# Minibinder substitutions against a Chelonobacter oris racemase family protein

The target was an aspartate/glutamate racemase family protein from Chelonobacter oris.

Target sequence: MKTIGVIGGMSPESTALYYSKINRGVNLYLGKNHSADLLLHSVDFETIVELQKNGEWVQAGQLLAQSAVMLEKMGADGLLLAA

Starting binder sequence: SALEKEVKNYRKMFAEVLKALEGSPIPEKGGPIFFVQESEYSEKEKEVVDELLDEFIMEFIIELYDYKEEDAEERRKKGVVRVIDKEKVLKRLQ

In silico complex, binder last:
Amino acid sequence: MKTIGVIGGMSPESTALYYSKINRGVNLYLGKNHSADLLLHSVDFETIVELQKNGEWVQAGQLLAQSAVMLEKMGADGLLLAA
Amino acid sequence: SALEKEVKNYRKMFAEVLKALEGSPIPEKGGPIFFVQESEYSEKEKEVVDELLDEFIMEFIIELYDYKEEDAEERRKKGVVRVIDKEKVLKRLQ
């Protein structure tokens, strides 16, 4: 019914926790055996870390923006950025 | 503080995402950044962080699945960066 887009990879471990919590939350909300219809773009963490260390927050945001546009085009109805 | 600077930097990042989605229905339906402040949390504080994250994710889920056009402007005004910081954790414990 609804597709959740997730931008993750920051960190991979944190993203795994978000994945579990999102599916648990969807199941609690909808009941039965419902889980999330979910699209995940897990970025390469090192790429983001280097931009952040260099203070290039706008450029990091532009990379994440590309992920967001891609997820929208694939049919995401809502986006969550896990950091 | 280090936390305030970190949140400001994340807001810069997310502003670029919002700019790229301008005109898209996605910002109206949800899409928060969830950020947990790095800190040395006690075990009790970690439990609170986990609870707050579950609450924020459930709020996102409800807003997405129970979307009402009449709520769109109010949801947009809430902002898209939602932070779990040390202050919020300590308030929950008290």

All structures and binding effects described here were computed rather than measured.

## 1. I26L/I33M/F60M

Computed binding went up with I26L/I33M/F60M, which became the running best. In the binder's second helix, Leu26 kept contact with target Glu72 and traded Leu79 for Asp77 and Gly78. Met33 and Met60 touched less than their predecessors, but binder Pro32 and Phe34 gained backbone hydrogen bonds to target Leu79. Better strand pairing may have outweighed the lost side-chain contacts.

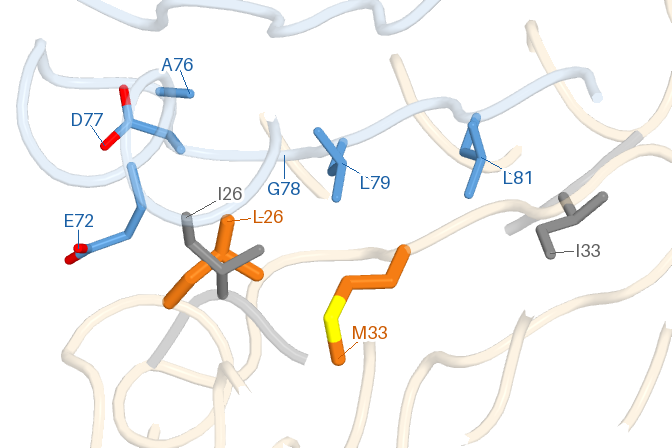
I26L and I33M near target Glu72, Asp77, Gly78, Leu79 and Leu81, with old side chains gray, new ones orange and target residues blue. Here and below, any dashes link polar atoms that lie close in one sampled model; the text goes by what most predictions agree on, which may be fewer bonds.

## 2. L26M/G31L/M60F

L26M/G31L/M60F was predicted to diminish binding. Binder Met26 and Leu31 both reached target Leu79, and Phe60 again lay against Ile4 and Gly78 through Leu80. However, binder Pro32 lost its backbone hydrogen bond to Leu79, so the added bulk may have interfered with strand pairing.

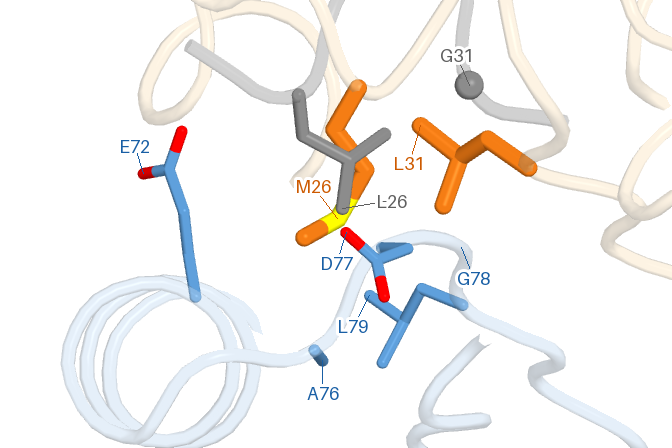
L26M and G31L beside target Glu72 and Ala76 through Leu79.

## 3. M13Y/V17F/L26D

With M13Y/V17F/L26D, computed binding went down sharply. In the binder's first helix, Tyr13 kept the methionine's partners and Phe17 reached further, but neighboring Phe14 lost target Leu81. Asp26 gave up most of the leucine's contacts and put a negative charge near target Glu72 and Asp77, a plausible source of repulsion.

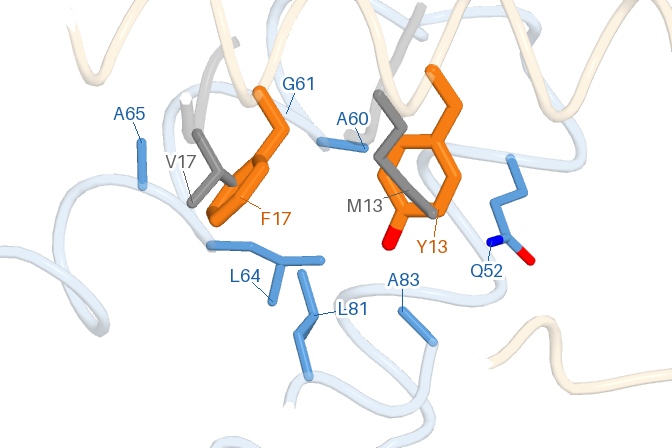
M13Y and V17F among target Ala60, Gly61, Leu64, Ala65, Leu81 and Ala83.

## 4. F34P/Y65F/K77P

F34P/Y65F/K77P was predicted to diminish binding greatly. Binder Phe34 had formed backbone hydrogen bonds with target Leu79 and Leu81. Proline lacks an amide hydrogen and suits strands poorly, which probably explains why those bonds vanished and the binder repositioned. Binder Phe65 kept the tyrosine's contacts, and position 77 remained outside the interface.

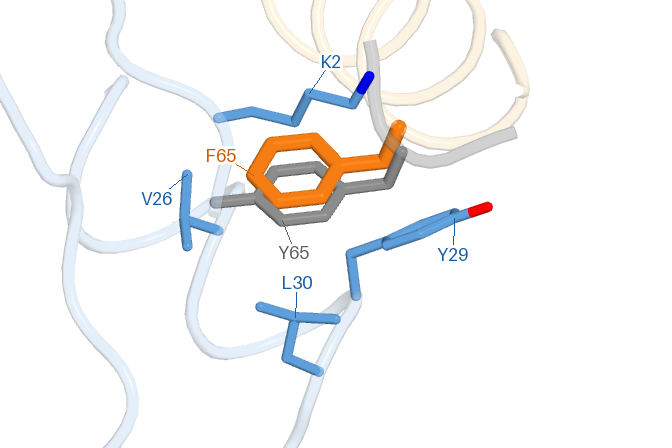
Y65F beside target Lys2, Val26, Tyr29 and Leu30.

## 5. P32N/M60L/R76K

Computed binding fell with P32N/M60L/R76K. Binder Asn32 bonded to the backbone of target Leu79 and Leu81, while Phe34 and Val36 lost their respective bonds to those residues, suggesting that the strand had slipped out of register. Binder Leu60 exchanged target Ile4 for Leu80, and position 76 stayed clear of the target.

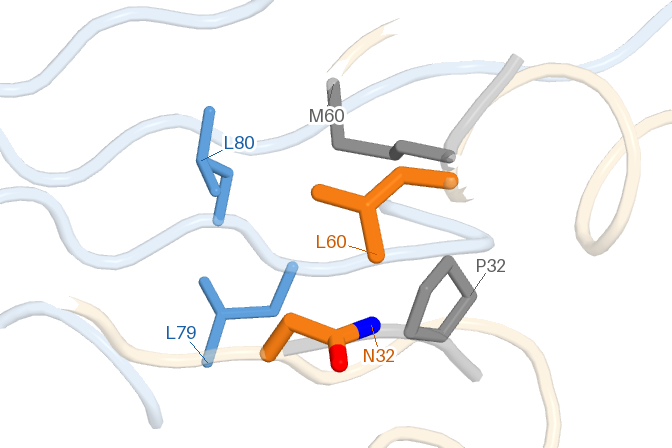
P32N and M60L near target Leu79 and Leu80, with the old binder overlaid on the new pose.

## 6. E38F/I57V/I62V

A large drop in computed binding followed E38F/I57V/I62V. Just beyond the binder's strand, Glu38 had hydrogen-bonded to target Tyr18. Phenylalanine touched Leu17 instead and could not replace that bond. In the binder's third helix, the shorter Val57 lost target Leu80, while Val62 retained Tyr29.

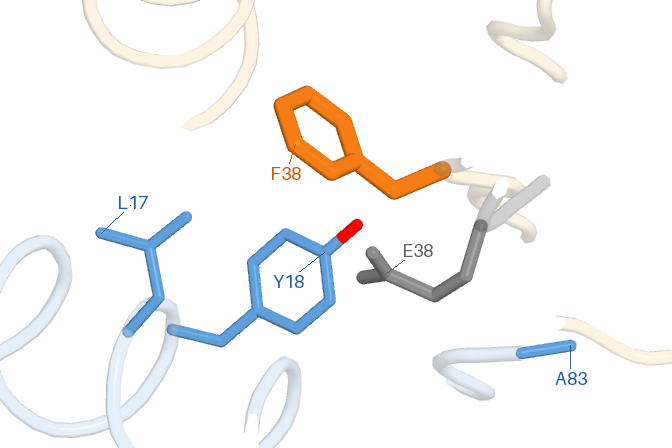
E38F near target Leu17, Tyr18 and Ala83, with the old binder overlaid on the new pose.

## 7. E38K/M58N/Y65F

E38K/M58N/Y65F sent computed binding far down. Binder Lys38 lost the glutamate's hold on target Tyr18, Ala82 and Ala83, and Asn58 no longer covered Gly25. Since binder Phe65 kept its contacts and added Val26, the charge reversal and the shorter, polar residue at 58 seemed the likelier causes.

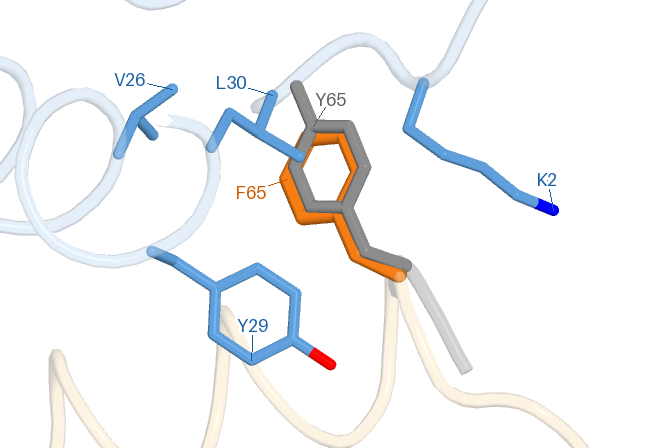
Y65F among target Lys2, Val26, Tyr29 and Leu30.

## 8. M13W/E16T/Q37M

The variant M13W/E16T/Q37M was predicted to diminish binding. Binder Trp13 added target Ile48 and Gln52 and a hydrogen bond to the Trp57 backbone, yet Phe14 lost Leu81, as it had beside Tyr13. A large ring here may displace its neighbor. Binder Thr16 fell short of target Val58, and position 37 still only grazed Ala83.

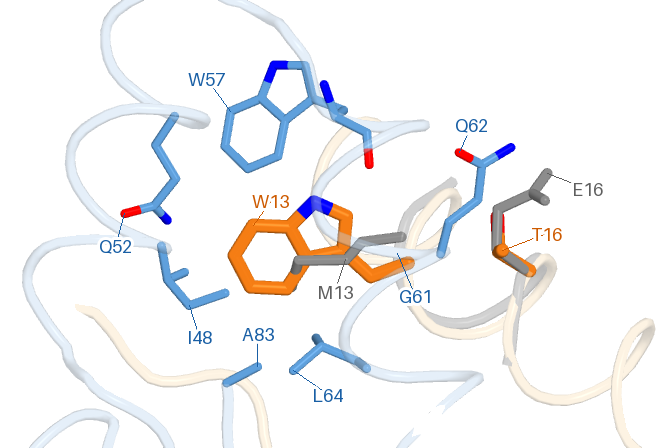
M13W and E16T near target Ile48, Gln52, Trp57, Gly61, Gln62 and Leu64.

## 9. M13Q/Q37I/Y67H

Computed binding went down steeply for M13Q/Q37I/Y67H. Binder Met13 had lain among target Trp57, Ala60, Gly61, Leu64 and Ala83, but glutamine retained only Trp57. Its polar amide probably suited this hydrophobic patch poorly. Binder positions 37 and 67 were marginal to the interface both before and after.

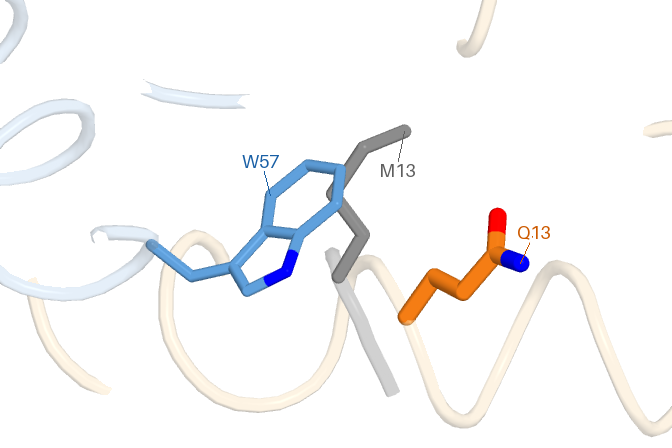
M13Q beside target Trp57, with the old binder overlaid on the new pose.

## 10. N9E/Y10F/E16T

N9E/Y10F/E16T left computed binding essentially unchanged, and the running best stood. Binder Glu9 gained a hydrogen bond to target Trp57, while Phe10 lost contact with it and Thr16 lost Val58. Binder Lys29 also formed a salt bridge with target Asp77, so gains and losses may have canceled.

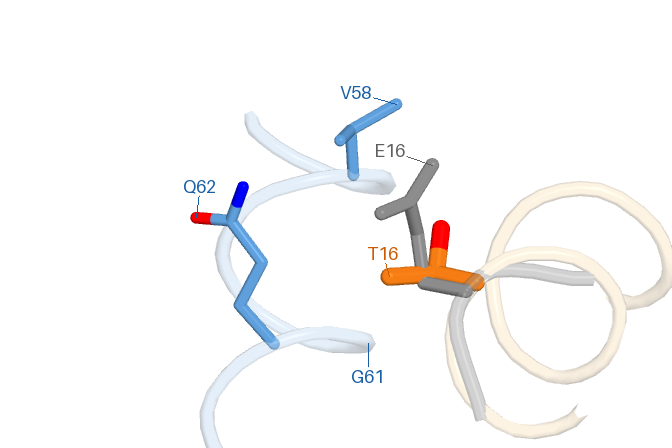
E16T beside target Val58, Gly61 and Gln62.

## 11. M13P/F34I/E38S

M13P/F34I/E38S was predicted to diminish binding substantially. Binder Pro13 kept only target Trp57 and probably distorted the first helix, where neighboring residues also lost contacts. Binder Ile34 preserved the strand pairing. Ser38 bonded to the backbone of target Met10 and Ala83 but no longer to Tyr18.

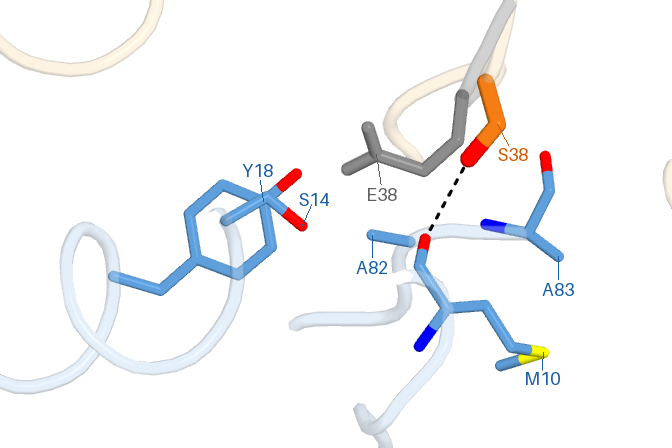
E38S near target Met10, Ser14, Tyr18, Ala82 and Ala83.

## 12. P25S/D50P/M60N

For P25S/D50P/M60N, computed binding dropped far below the running best. Binder Ser25 gained a hydrogen bond to target Glu72, but Pro50 removed a salt bridge to Lys21 and put a helix breaker in the third helix. Binder Asn60 lost target Ile4, perhaps being too short and polar for that hydrophobic surface.

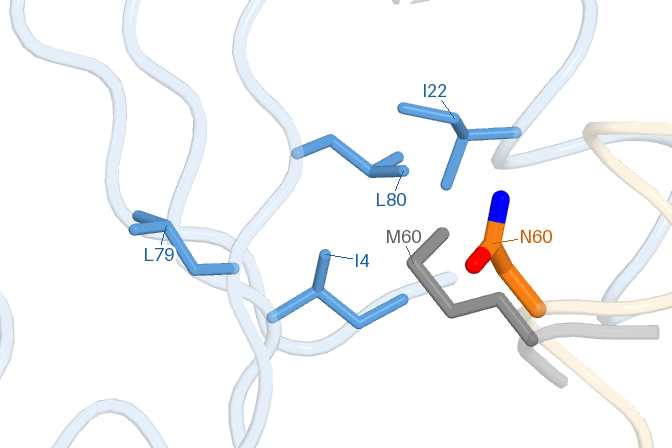
M60N near target Ile4, Ile22, Leu79 and Leu80.

## 13. M33Q/E38K/L64N

Computed binding went down markedly with M33Q/E38K/L64N. Binder Gln33 made backbone bonds to target Leu79 and Leu81, but Lys38 again had no lasting contact. Binder Asn64 kept target Lys2 while losing the leucine's contacts with Ile4 and Asp77. The losses at 38 and 64 probably outweighed the new bonds.

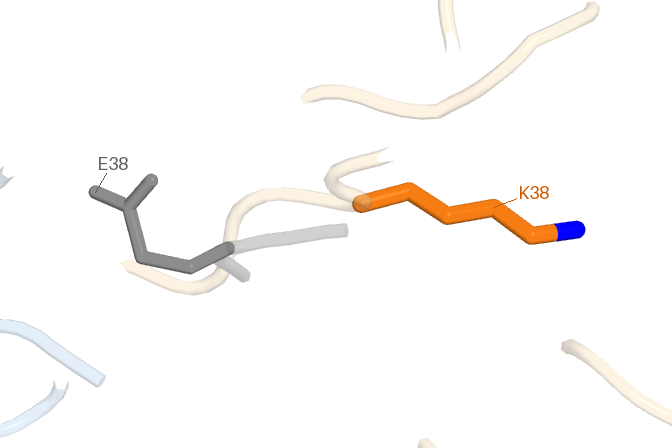
E38K, with the old binder overlaid on the new pose and no target residue close enough to draw.

## 14. L26M/G31L/M33I

L26M/G31L/M33I was predicted to boost binding and became the running best. Binder Met26 added target Ala76 and Leu79 and a backbone hydrogen bond to Glu72. Leu31 rested against target Asp77, while the restored Ile33 only brushed Leu79.

Variant 2 had shared L26M/G31L but carried Met33 and Phe60. Here binder Pro32 kept its backbone bond, suggesting that the pair's value depended on position 33, position 60 or both.

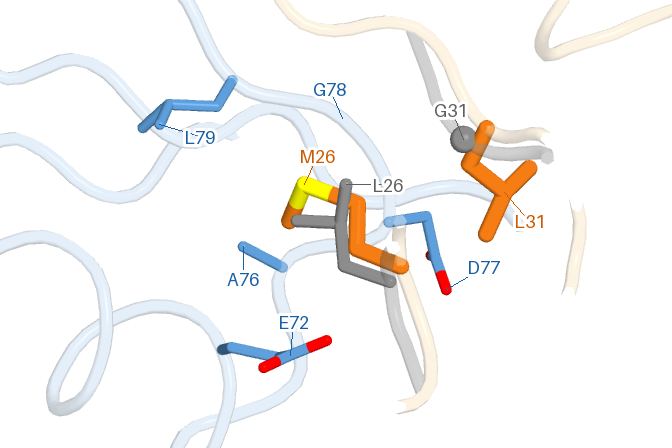
L26M and G31L alongside target Glu72 and Ala76 through Leu79.

## 15. M13E/F35Y/I61E

M13E/F35Y/I61E brought a steep fall in computed binding, and the binder settled differently. Binder Glu13 lost nearly all the methionine's contacts, and Glu61 lost the isoleucine's fit against target Gly25, Val26 and Tyr29. Burying carboxylates on these nonpolar surfaces was probably costly. Binder Tyr35 kept target Leu81 and added Ala83.

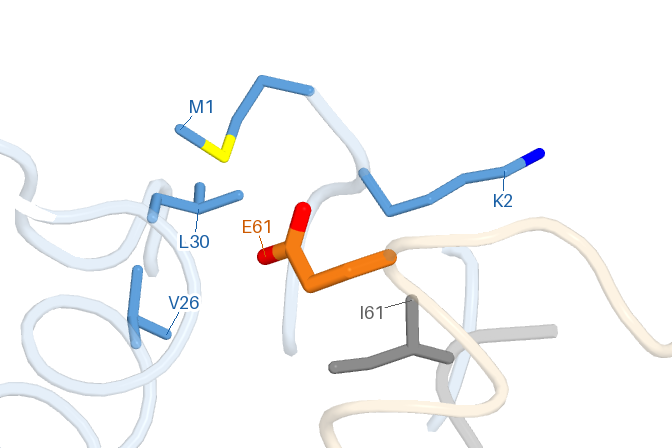
I61E near target Met1, Lys2, Val26 and Leu30, with the old binder overlaid on the new pose.

## 16. F34P/V36I/Y65F

With F34P/V36I/Y65F, computed binding went down a long way. Binder positions 34 and 36 lost their backbone bonds to target Leu79, Leu81 and Ala83, and the binder moved, consistent with proline again disrupting the strand. Binder Phe65 lost target Val26 but kept the tyrosine's other partners.

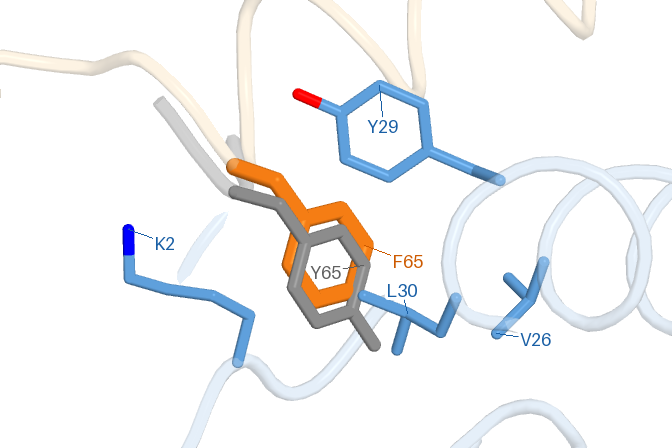
Y65F near target Lys2, Val26, Tyr29 and Leu30.

## 17. Y10I/I33A/V36S

Y10I/I33A/V36S was predicted to diminish binding severely. Binder Ile10 only skimmed target Trp57, where tyrosine had made firm contact. Ala33 remained marginal, and Ser36 lost the valine's contact with target Ala82 and backbone bonds to Leu81 and Ala83. Removing two beta-branched residues, which favor strands, may have loosened the pairing.

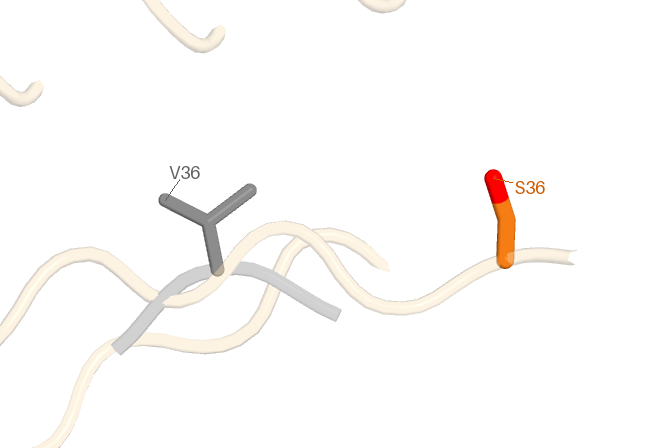
V36S, with the old binder overlaid on the new pose and no target residue close enough to draw.

## 18. E16M/Q37N/L64F

Computed binding fell sharply for E16M/Q37N/L64F. Binder Met16 kept the glutamate's partners, Asn37 stayed peripheral, and Phe64 exchanged target Asp77 for Gly78. Binder Met13, Met26 and Val36 lost some interactions, but the contacts did not clearly explain so large a decline.

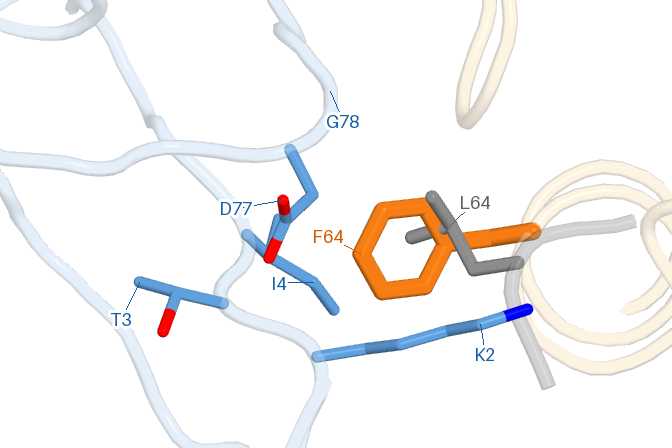
L64F beside target Lys2, Ile4, Asp77 and Gly78.

## 19. F14Y/V17A/D50E

A large loss of computed binding accompanied F14Y/V17A/D50E. Binder Ala17 touched only target Gly61, where valine had met Leu64, Ala65 and Leu81. Binder Tyr14 added target Leu64 and Ala83, but Met13 lost Gly61 and Ala83, suggesting that the first helix sat less snugly. Binder Glu50 preserved the salt bridge to target Lys21.

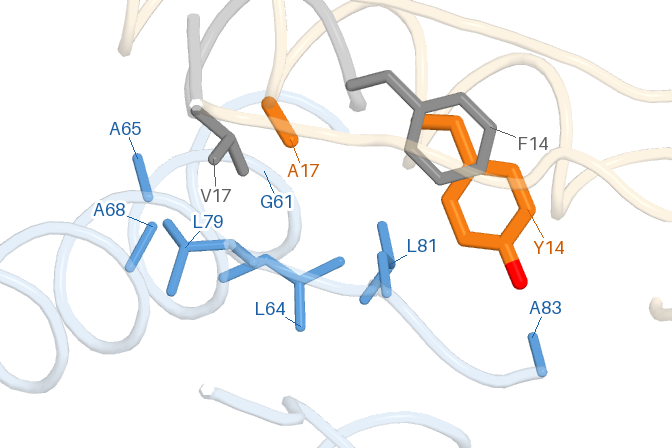
V17A and F14Y among target Gly61, Leu64, Ala65, Leu81 and Ala83.

## The final design and what the target wants

Variant 14 was the overall best. It differed from the start by I26M/G31L/F60M, had a confidently predicted interface, and showed far higher computed binding.

Final binder sequence: SALEKEVKNYRKMFAEVLKALEGSPMPEKGLPIFFVQESEYSEKEKEVVDELLDEFIMEMIIELYDYKEEDAEERRKKGVVRVIDKEKVLKRLQ

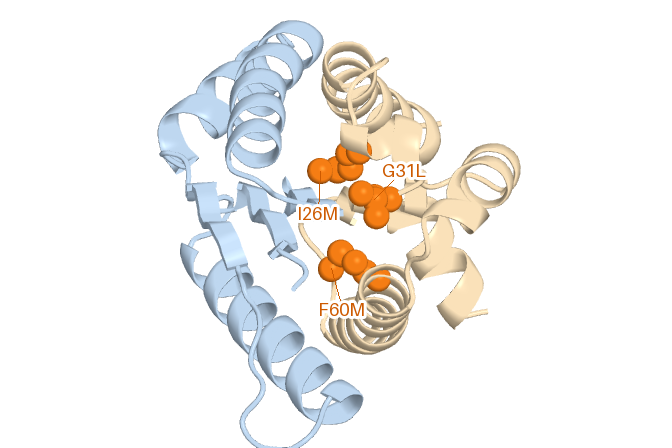
The final complex, with the target pale blue, the binder pale orange and side chains that differ from the start as orange spheres.

Because substitutions always came in groups, preferences at single positions remained inferences. The predictions favored a binder strand paired through Pro32, Phe34 and Val36 with target Leu79, Leu81 and Ala83. Beyond it, they favored Glu38, which accepted hydrogen bonds from target Ser14 and Tyr18.

In the binder's first helix, they favored hydrophobic Met13, Phe14 and Val17 against the patch around target Trp57, Leu64 and Leu81. Flexible, uncharged Met26 suited the stretch from target Glu72 to Leu79 when accompanied by Leu31, Ile33 and Met60. In the third helix, the favored arrangement placed acidic Asp50 and Asp54 beside target Lys21, with nonpolar Ile57, Met60, Ile61 and Leu64 covering target Ile4, Ile22, Val26 and Leu80.

The predictions argued against proline at binder positions 13, 34 and 50, polar or charged replacements at 13, 26, 60, 61 and 64, large rings at 13, and giving up Glu38. Overall, they favored intact strand pairing flanked by well-fitted hydrophobic side chains over added bulk alone.